Designing a minibinder against a gamma-butyrobetaine hydroxylase-like domain

The target was a gamma-butyrobetaine hydroxylase-like N-terminal domain-containing protein from Myxococcota, or possibly one domain of it: MAQDPRTTPTQVKAPHGARVMEIHWADGHRGVLPHEILRGYCPCAHCQGHGGTINFVPGGNEDIREIEQVGNYALQFTWGDRHDSGIYTFRYLRSLCQCDECKPQFQPPRSK

The starting design was a minibinder of 63 residues: SPHFLMLKGGYTVYFTPLNGEEDDDDEEYKKLWNQMTEEDKKEVLEFMKENNLKIIKIKKIPP

Predicted starting complex, target first:
């Protein structure tokens, strides 16, 4: 089956010293993901608990040390405090976008 | 931190800045590079030029 272009990434740019990651999608959308948003919405159980809601969790280290692609469906981040237990699906990453188009309509993701 | 491209041929190419300190990386990625389409290679080379990068690894991502 054809992949959904809205959640098929084509490039990731996370330059050293930046506080924002760019992710470009196959539908032409240029996603903007501040490190604060990525870290605060880390989807792992330690960050979100076992409940059904996703909340912004402040206070984590926001430096990105490493990004690795997981299969064909997700990214894993290693943060400056070595936190690395979050697996961010491409769909989840798309939901976190803070570009000028997405930010006014942003709501916390309903699910991981 | 990392830059990478996710190409239509199912390859993900990882990069580091050209003016980084590690110039003696193992070039094991060349076998995978040779398997890539010419269109995907062109996209990678343009991305490297635009962002001043060098390749550090290539992975083949299964569909």
């Amino acid at each position: 089956m054809a992949q959904d272009p809205r959640t098929t990434p084509t490039q990731v740019k996370a330059p050293h010293g930046a506080r924002v990651m760019e992710i470009h999608w196959a539908d032409g959308h240029r996603g903007v993901l501040p490190h604060e948003i990525l870290r605060g919405y880390c989807p792992c159980a330690h960050c979100q608990g076992h409940g059904g809601t996703i909340n912004f969790v402040p206070g984590g280290n926001e430096d990105i040390r490493e990004i690795e692609q997981v299969g064909n469906y997700a990214l894993q981040f290693t943060w400056g405090d070595r936190h690395d237990s979050g697996i961010y699906t491409f769909r989840y990453l798309r939901s976190l976008c803070q570009c000028d188009e997405c930010k006014p309509q942003f709501q916390p993701p309903r699910s991981k | 931190s990392p830059h990478f491209l996710m190409l239509k041929g199912g390859y993900t190419v990882y990069f580091t800045p050209l003016n980084g300190e590690e110039d003696d990386d193992d070039e094991e990625y060349k076998k995978l590079w040779n398997q890539m389409t010419e269109e995907d290679k062109k996209e990678v080379l343009e991305f490297m030029k635009e962002n001043n990068l060098k390749i550090i690894k290539i992975k083949k991502i299964p569909p």

The site comprised two strand segments of the target, Thr10 to Ala14 and Arg65 to Gln69, along with Leu75 and nearby loops. Target Val12, Ile67 and Leu75 offered a hydrophobic patch, while Glu68, Gln69 and Asn72 offered polar partners. Every structure and every effect on binding described here was computed, not measured.

In the starting design, the binder's first strand paired with the target through backbone hydrogen bonds, joining binder Pro2, Phe4 and Met6 to target Ala14, Val12 and Thr10, respectively. Its second and third strands met target Glu68 and Gln69, and its second helix lay against target Gln11 and Lys13. Each mutant was made from the running best, initially this design, and compared with it.

Engineered into the running best, the Thr12His and Asn51Gln mutations greatly loosened predicted binding. Binder Thr12, in the second strand, had hydrogen-bonded to target Gln69, and binder Asn51, in the second helix, to target Lys13. The mutant could not be placed reliably on the target, so its contacts were unknown. Larger side chains may have spoiled the geometry of those bonds, but neither mutation could be blamed alone. Both were dropped.

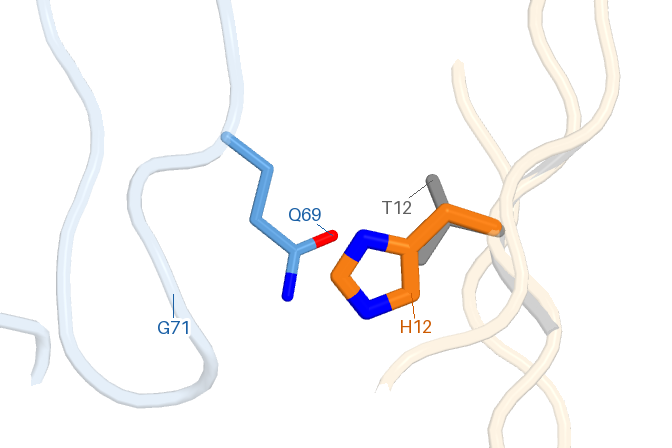
Thr12His, laid onto the earlier design's pose near target Gln69 and Gly71, with the old side chain gray, the new one orange and target residues blue. Dashes in these pictures mark polar contacts in a single prediction; the text goes by what most predictions agree on, which may be fewer bonds.

The complex between the target and the His3Tyr variant was predicted to bind more tightly than the running best. In the binder's first strand, histidine had rested against target Lys13 and Pro15, and tyrosine kept both partners, while binder Pro2 gained packing against target Ala14. The larger ring plausibly made a better cover for the proline and the hydrocarbon stem of the lysine. His3Tyr was carried forward.

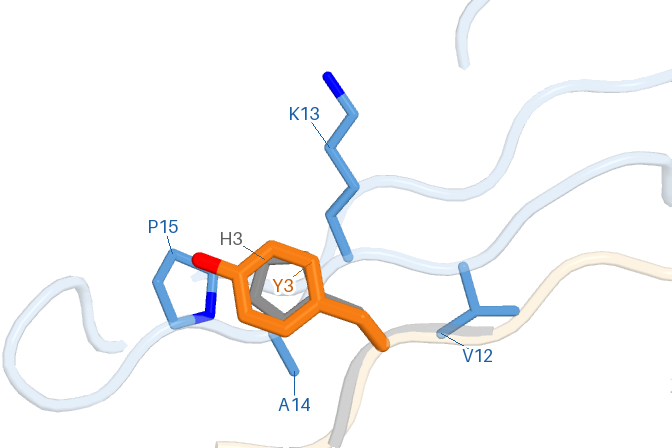
His3Tyr beside target Val12, Lys13, Ala14 and Pro15.

Per the model, Leu5Ile with Met6Gly severely impaired recognition of the target. In the first strand, binder Leu5 had packed against target Gln11, and binder Met6 against target Pro9, Thr10 and Val12. Both replacements only grazed the target, and the backbone bond to target Thr10 disappeared. Glycine removes the side chain and makes a strand more flexible, a likely cost here, although isoleucine may have contributed. The pair was discarded.

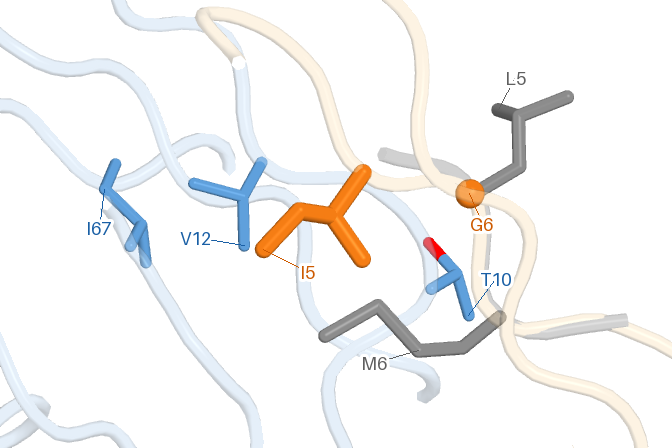
Leu5Ile and Met6Gly near target Thr10, Val12 and Ile67, with the old binder laid onto the new pose.

The model said that Met6Thr greatly weakened the interface. Threonine kept the backbone bond to target Thr10 and added a hydrogen bond to the backbone of target Pro9, but it lost the methionine's packing. This single mutation suggested that the long, flexible, nonpolar side chain was worth more here than an extra polar contact. The binder kept Met6.

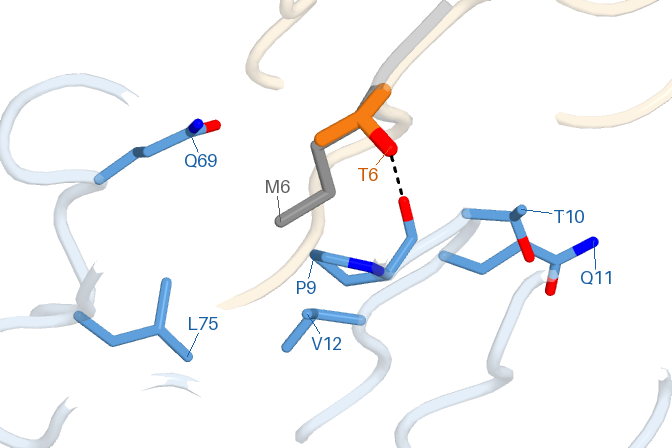
Met6Thr among target Pro9, Thr10, Gln11, Val12, Gln69 and Leu75.

Had Leu5Phe and Phe47Tyr gone ahead, the running best would have been by far the better predicted binder. Binder Tyr47, in the second helix, lay against target Gln11 and Lys13 just as phenylalanine had, but the pose shifted. Binder position 5 left target Gln11 for target Val12, Ile67 and Leu75, and binder Tyr3 took over from Pro2 in the backbone bond to target Ala14. The strand had apparently slipped by one residue, perhaps drawn by the new ring toward the hydrophobic patch, though the cause was not isolated. Neither mutation was kept.

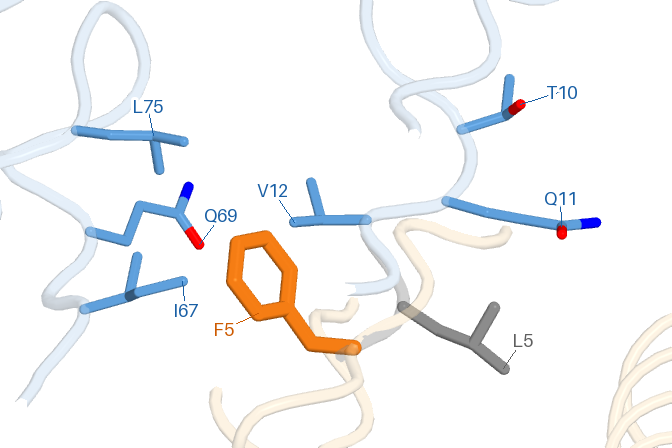
Leu5Phe with target Thr10, Gln11, Val12, Ile67, Gln69 and Leu75.

Introduced into the running best, the Pro63Gln mutation roughly preserved predicted binding. The binder's last residue only brushed target Asn72, whether it was proline or glutamine. An amide could in principle hydrogen-bond to asparagine, but a chain end may be too mobile to hold such a bond. Proline stayed.

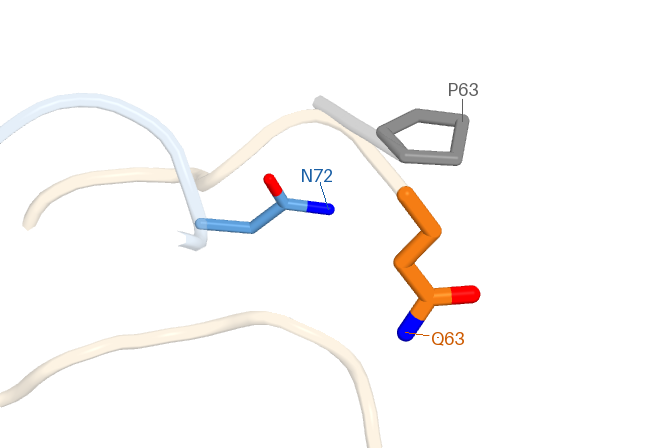
Pro63Gln beside target Asn72.

The complex with the Thr12Asp variant was predicted to bind far less tightly than the running best. Aspartate still touched target Gln69 but lost the threonine's hydrogen bond to it. The pose also moved: binder Pro2 gave up its backbone bond to target Ala14 and settled against target Ile64 and Arg65, while binder Tyr3 traded target Lys13 for His16. A negative charge near target Glu68 may have been unfavorable, and a small, neutral hydroxyl seemed a better fit. Threonine was retained.

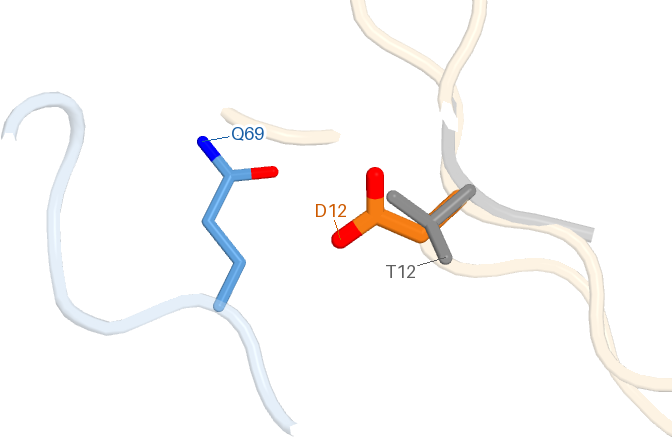
Thr12Asp beside target Gln69, with the old binder laid onto the new pose.

According to the model, Ile61Val left recognition of the target essentially intact. In the binder's third strand, isoleucine had reached both target Gln69 and Asn72, whereas the shorter valine reached only Asn72. The lost contact evidently mattered little. With no gain, the mutation was not adopted.

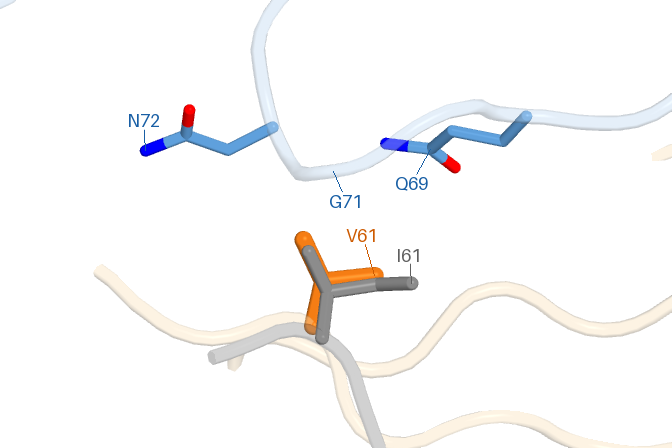
Ile61Val near target Gln69, Gly71 and Asn72.

The model indicated that Pro2Ala with Met6Gly greatly weakened the interface. Binder Pro2 and Met6 had held opposite ends of the paired strand, at target Ala14 and Thr10, and no dependable pose emerged without them. The result agreed with the earlier losses of methionine, but it could not reveal what alanine did by itself. Both mutations were dropped.

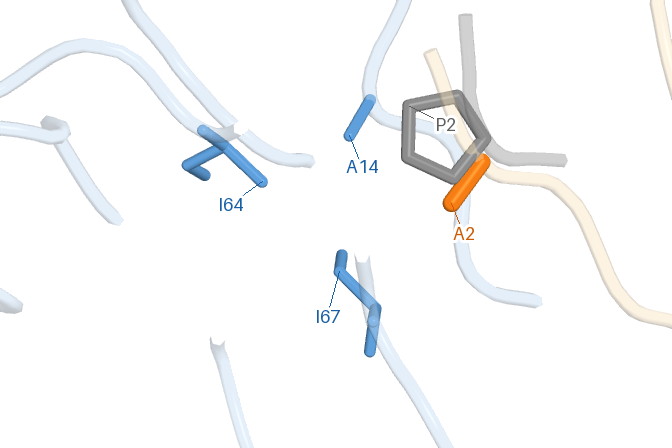
Pro2Ala with target Ala14, Ile64 and Ile67.

Had Leu45Glu been adopted, the running best would have been about matched in predicted binding. This position in the binder's second helix made no lasting contact with the target in either form, which probably explained why exchanging a hydrophobic group for a charge had so little effect. Leucine stayed.

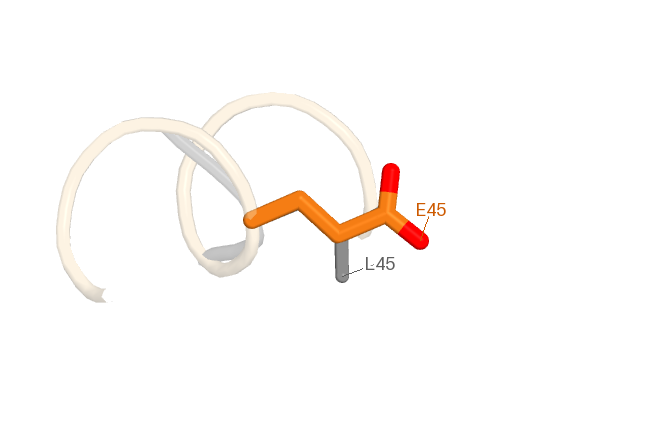
Leu45Glu, with no target residue near enough to be drawn.

Built into the running best, the Ile61Lys mutation loosened predicted binding. Like valine, lysine kept contact with target Asn72 and lost it with Gln69, so that loss alone was an unlikely explanation. This time, however, binder Tyr14 also lost its packing on target Glu68 and its hydrogen bonds to target Glu68 and the Gln69 backbone. The long, charged side chain seemed to disturb the neighboring strand's contacts, and it was rejected.

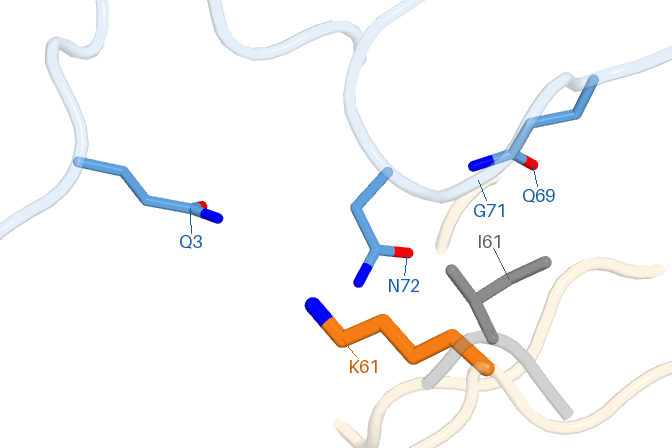
Ile61Lys near target Gln3, Gln69, Gly71 and Asn72.

The complex with the variant carrying Ser1Leu and Phe47His was computed to bind less tightly than the running best. Binder Ser1 had no steady partner at this stage, whereas leucine lay against target Pro15 and hydrogen-bonded through its backbone to target His16. Binder His47, however, only skimmed target Gln11, where phenylalanine had covered both Gln11 and Lys13, and binder Tyr3 lost target Pro15. The lost aromatic packing may have outweighed the gains at the terminus. Neither mutation was kept.

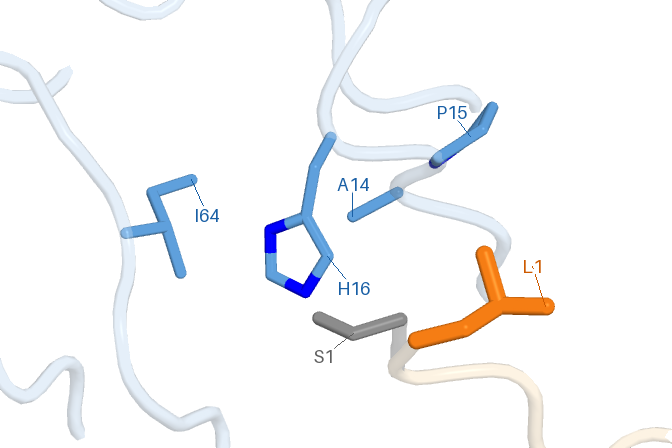
Ser1Leu near target Ala14, Pro15, His16 and Ile64.

Per the model, Lys57His impaired recognition of the target. Binder Lys57, in the third strand, had formed a salt bridge with target Glu68. Histidine, shorter and mostly uncharged at neutral pH, made no stable contact, and binder Tyr14 also lost its hold on that glutamate. The lysine may therefore have both balanced the charge and positioned the glutamate for the tyrosine. Lysine was retained.

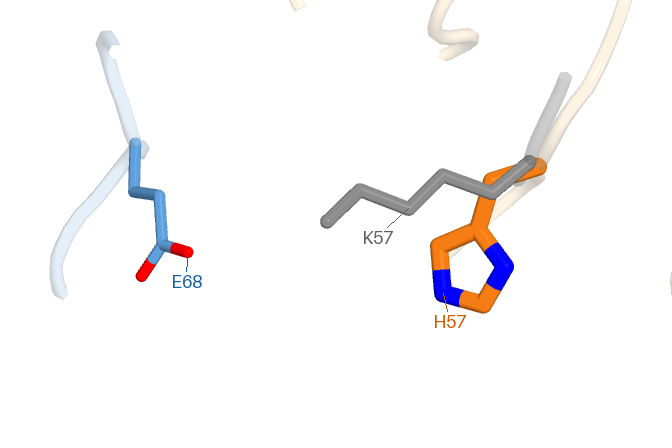
Lys57His beside target Glu68.

The model said that Pro2Ser strengthened the interface. At the start of the binder's first strand, serine kept the backbone bond to target Ala14 and packed against target Ile67 instead of Ala14. Binder Ser1 also gained a hydrogen bond to the backbone of target His16. Proline restricts the backbone and lacks an amide hydrogen, so removing it may have let the strand end settle more comfortably. Pro2Ser joined His3Tyr in the running best.

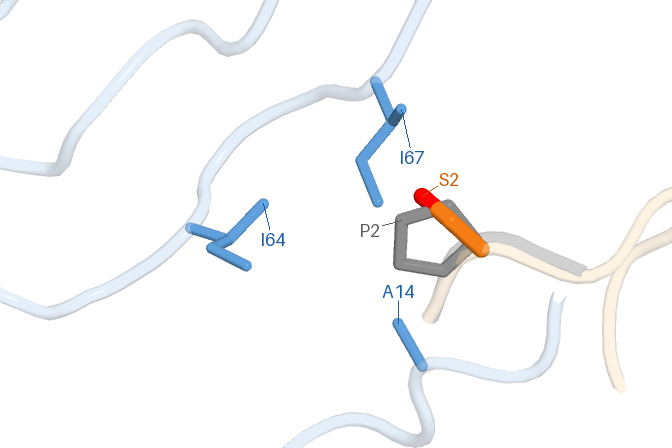
Pro2Ser with target Ala14, Ile64 and Ile67.

Had Lys31Glu gone ahead, it would have roughly equalled the running best as a predicted binder. Neither residue at this position in the binder's first helix engaged the target steadily, so the charge reversal presumably lay too far from the interface to matter. It was not carried forward.

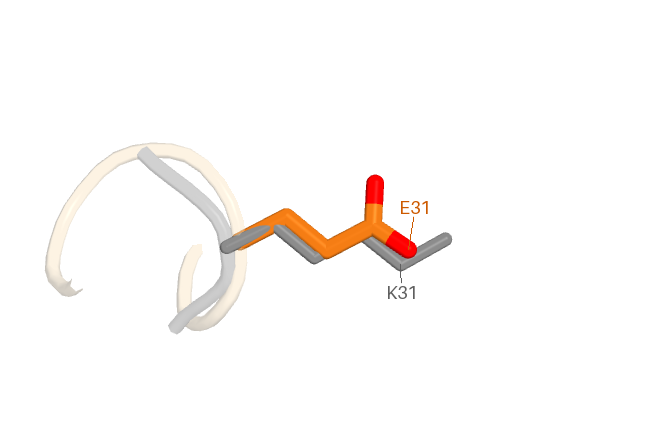
Lys31Glu, with no target residue close enough to appear.

Engineered into the running best, the Phe4Asn mutation left predicted binding about the same. Binder Phe4, in the middle of the first strand, had covered target Val12, Ile67 and Leu75. Asparagine gave up that packing but kept the backbone bond to target Val12 and added a hydrogen bond to the backbone of target Ile67. The polar contact may have compensated, a reminder that a hydrophobic patch can have usable backbone groups at its edge. Phenylalanine remained in the running best.

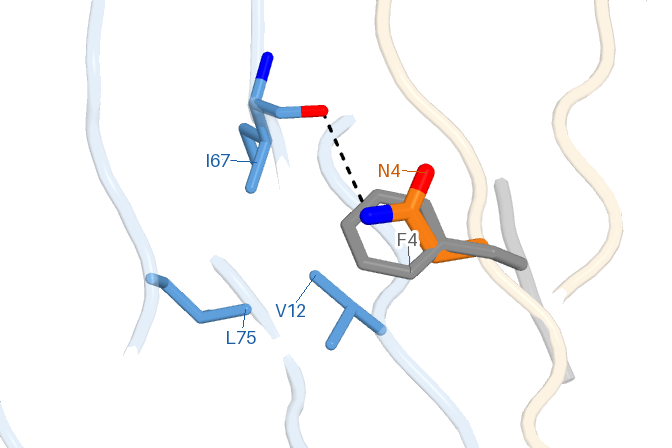
Phe4Asn against target Val12, Ile67 and Leu75.

The complex with the variant carrying Leu5Phe and Lys57Glu was predicted to bind far less tightly than the running best. Here binder Phe5 stayed on target Gln11, as leucine had, so phenylalanine did not always make the strand slip. Binder Glu57 lost the salt bridge to target Glu68, and binder Tyr14 lost its hydrogen bond to the same residue. Binder Ser1 and Met6 also lost contacts with target His16 and Val12, respectively. Repulsion between the glutamates was a reasonable suspect, though the phenylalanine could not be cleared. Both mutations were discarded.

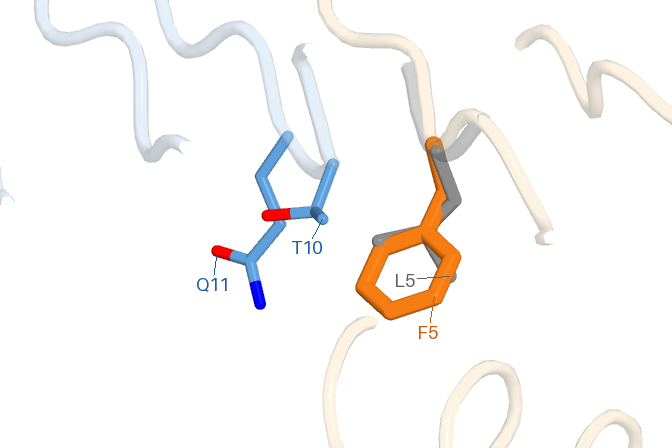
Leu5Phe beside target Thr10 and Gln11.

By the model's account, Ser2Gln with Phe4Ile enhanced recognition of the target. Binder Gln2 kept the serine's contacts and added a hydrogen bond to the backbone of target Ile67. Binder Ile4 kept the backbone bond to target Val12 and the packing on Val12 and Ile67, while losing Leu75. Glutamine's reach and isoleucine's preference for strands may both have helped, and the credit could not be divided. Both were carried forward.

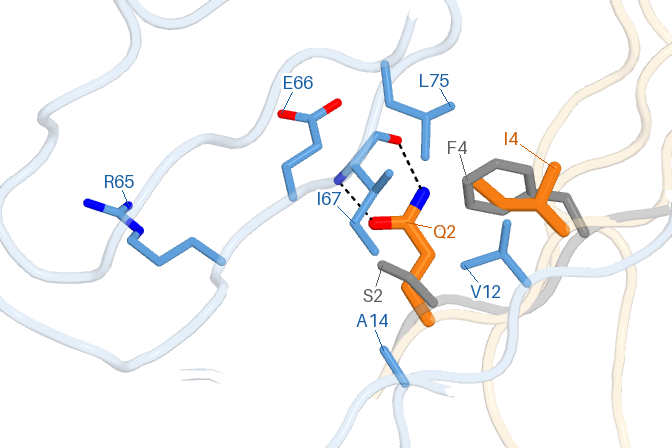
Ser2Gln and Phe4Ile with target Val12, Ala14, Arg65, Glu66, Ile67 and Leu75.

The model said that Ile4Trp with Tyr14Leu greatly weakened the interface. Binder Trp4 kept the isoleucine's contacts and spread onto target Glu68, Gln69 and Leu75. In the second strand, however, binder Leu14 retained none of the tyrosine's contacts with target Glu68 and Gln69, and the salt bridge from binder Lys57 vanished too. Leucine's side chain cannot hydrogen-bond, and tryptophan may also have crowded the glutamate, so either could have broken this polar network. The pair was rejected.

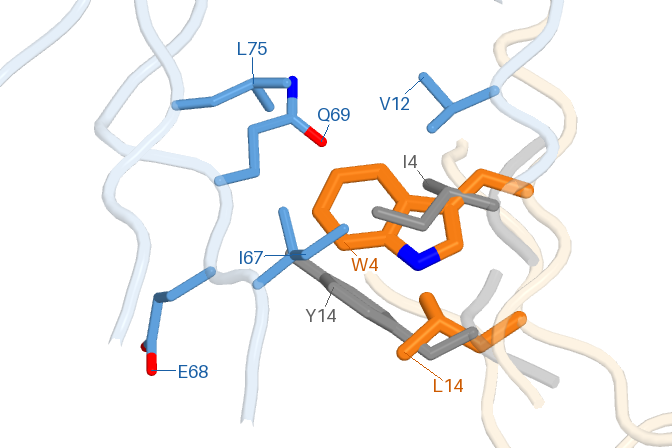
Ile4Trp and Tyr14Leu among target Val12, Ile67, Glu68, Gln69 and Leu75.

The best design overall differed from the start by Pro2Gln, His3Tyr and Phe4Ile: SQYILMLKGGYTVYFTPLNGEEDDDDEEYKKLWNQMTEEDKKEVLEFMKENNLKIIKIKKIPP

It was predicted to bind far better than the starting design, and its interface was modelled with confidence.

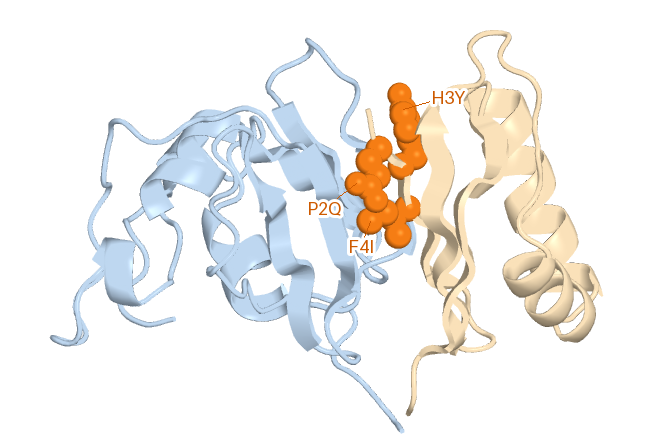
The whole final complex, with the target pale blue, the binder pale orange and the side chains that differ from the start as orange spheres.

Taken together, the predictions favored a binder whose first strand paired in register with target Thr10, Val12 and Ala14. At binder position 2, serine was preferred to proline, and glutamine did better still when accompanied by isoleucine at position 4. Position 4 accepted either hydrophobic packing on target Val12 and Ile67 or an amide bonding to the Ile67 backbone. Position 3 favored tyrosine over target Lys13 and Pro15, and position 6 a long nonpolar side chain against target Pro9, Thr10 and Val12. Binder Leu5 and Phe47 supplied packing on target Gln11, and every mutant that replaced either fared worse, although neither was changed alone.

On the polar side of the site, the predictions favored keeping binder Tyr14, Lys57 and the unmutated Lys59 around target Glu68, a small neutral hydroxyl at binder position 12 for target Gln69, and a branched hydrophobic residue at binder position 61 beside target Asn72. They argued against shortening binder Met6, placing an acid at position 12, removing the positive charge at 57 or adding one at 61. Changes at binder positions 31, 45 and 63 offered no predicted gain, and new contacts did not pay when the strand pairing or the network around target Glu68 was lost.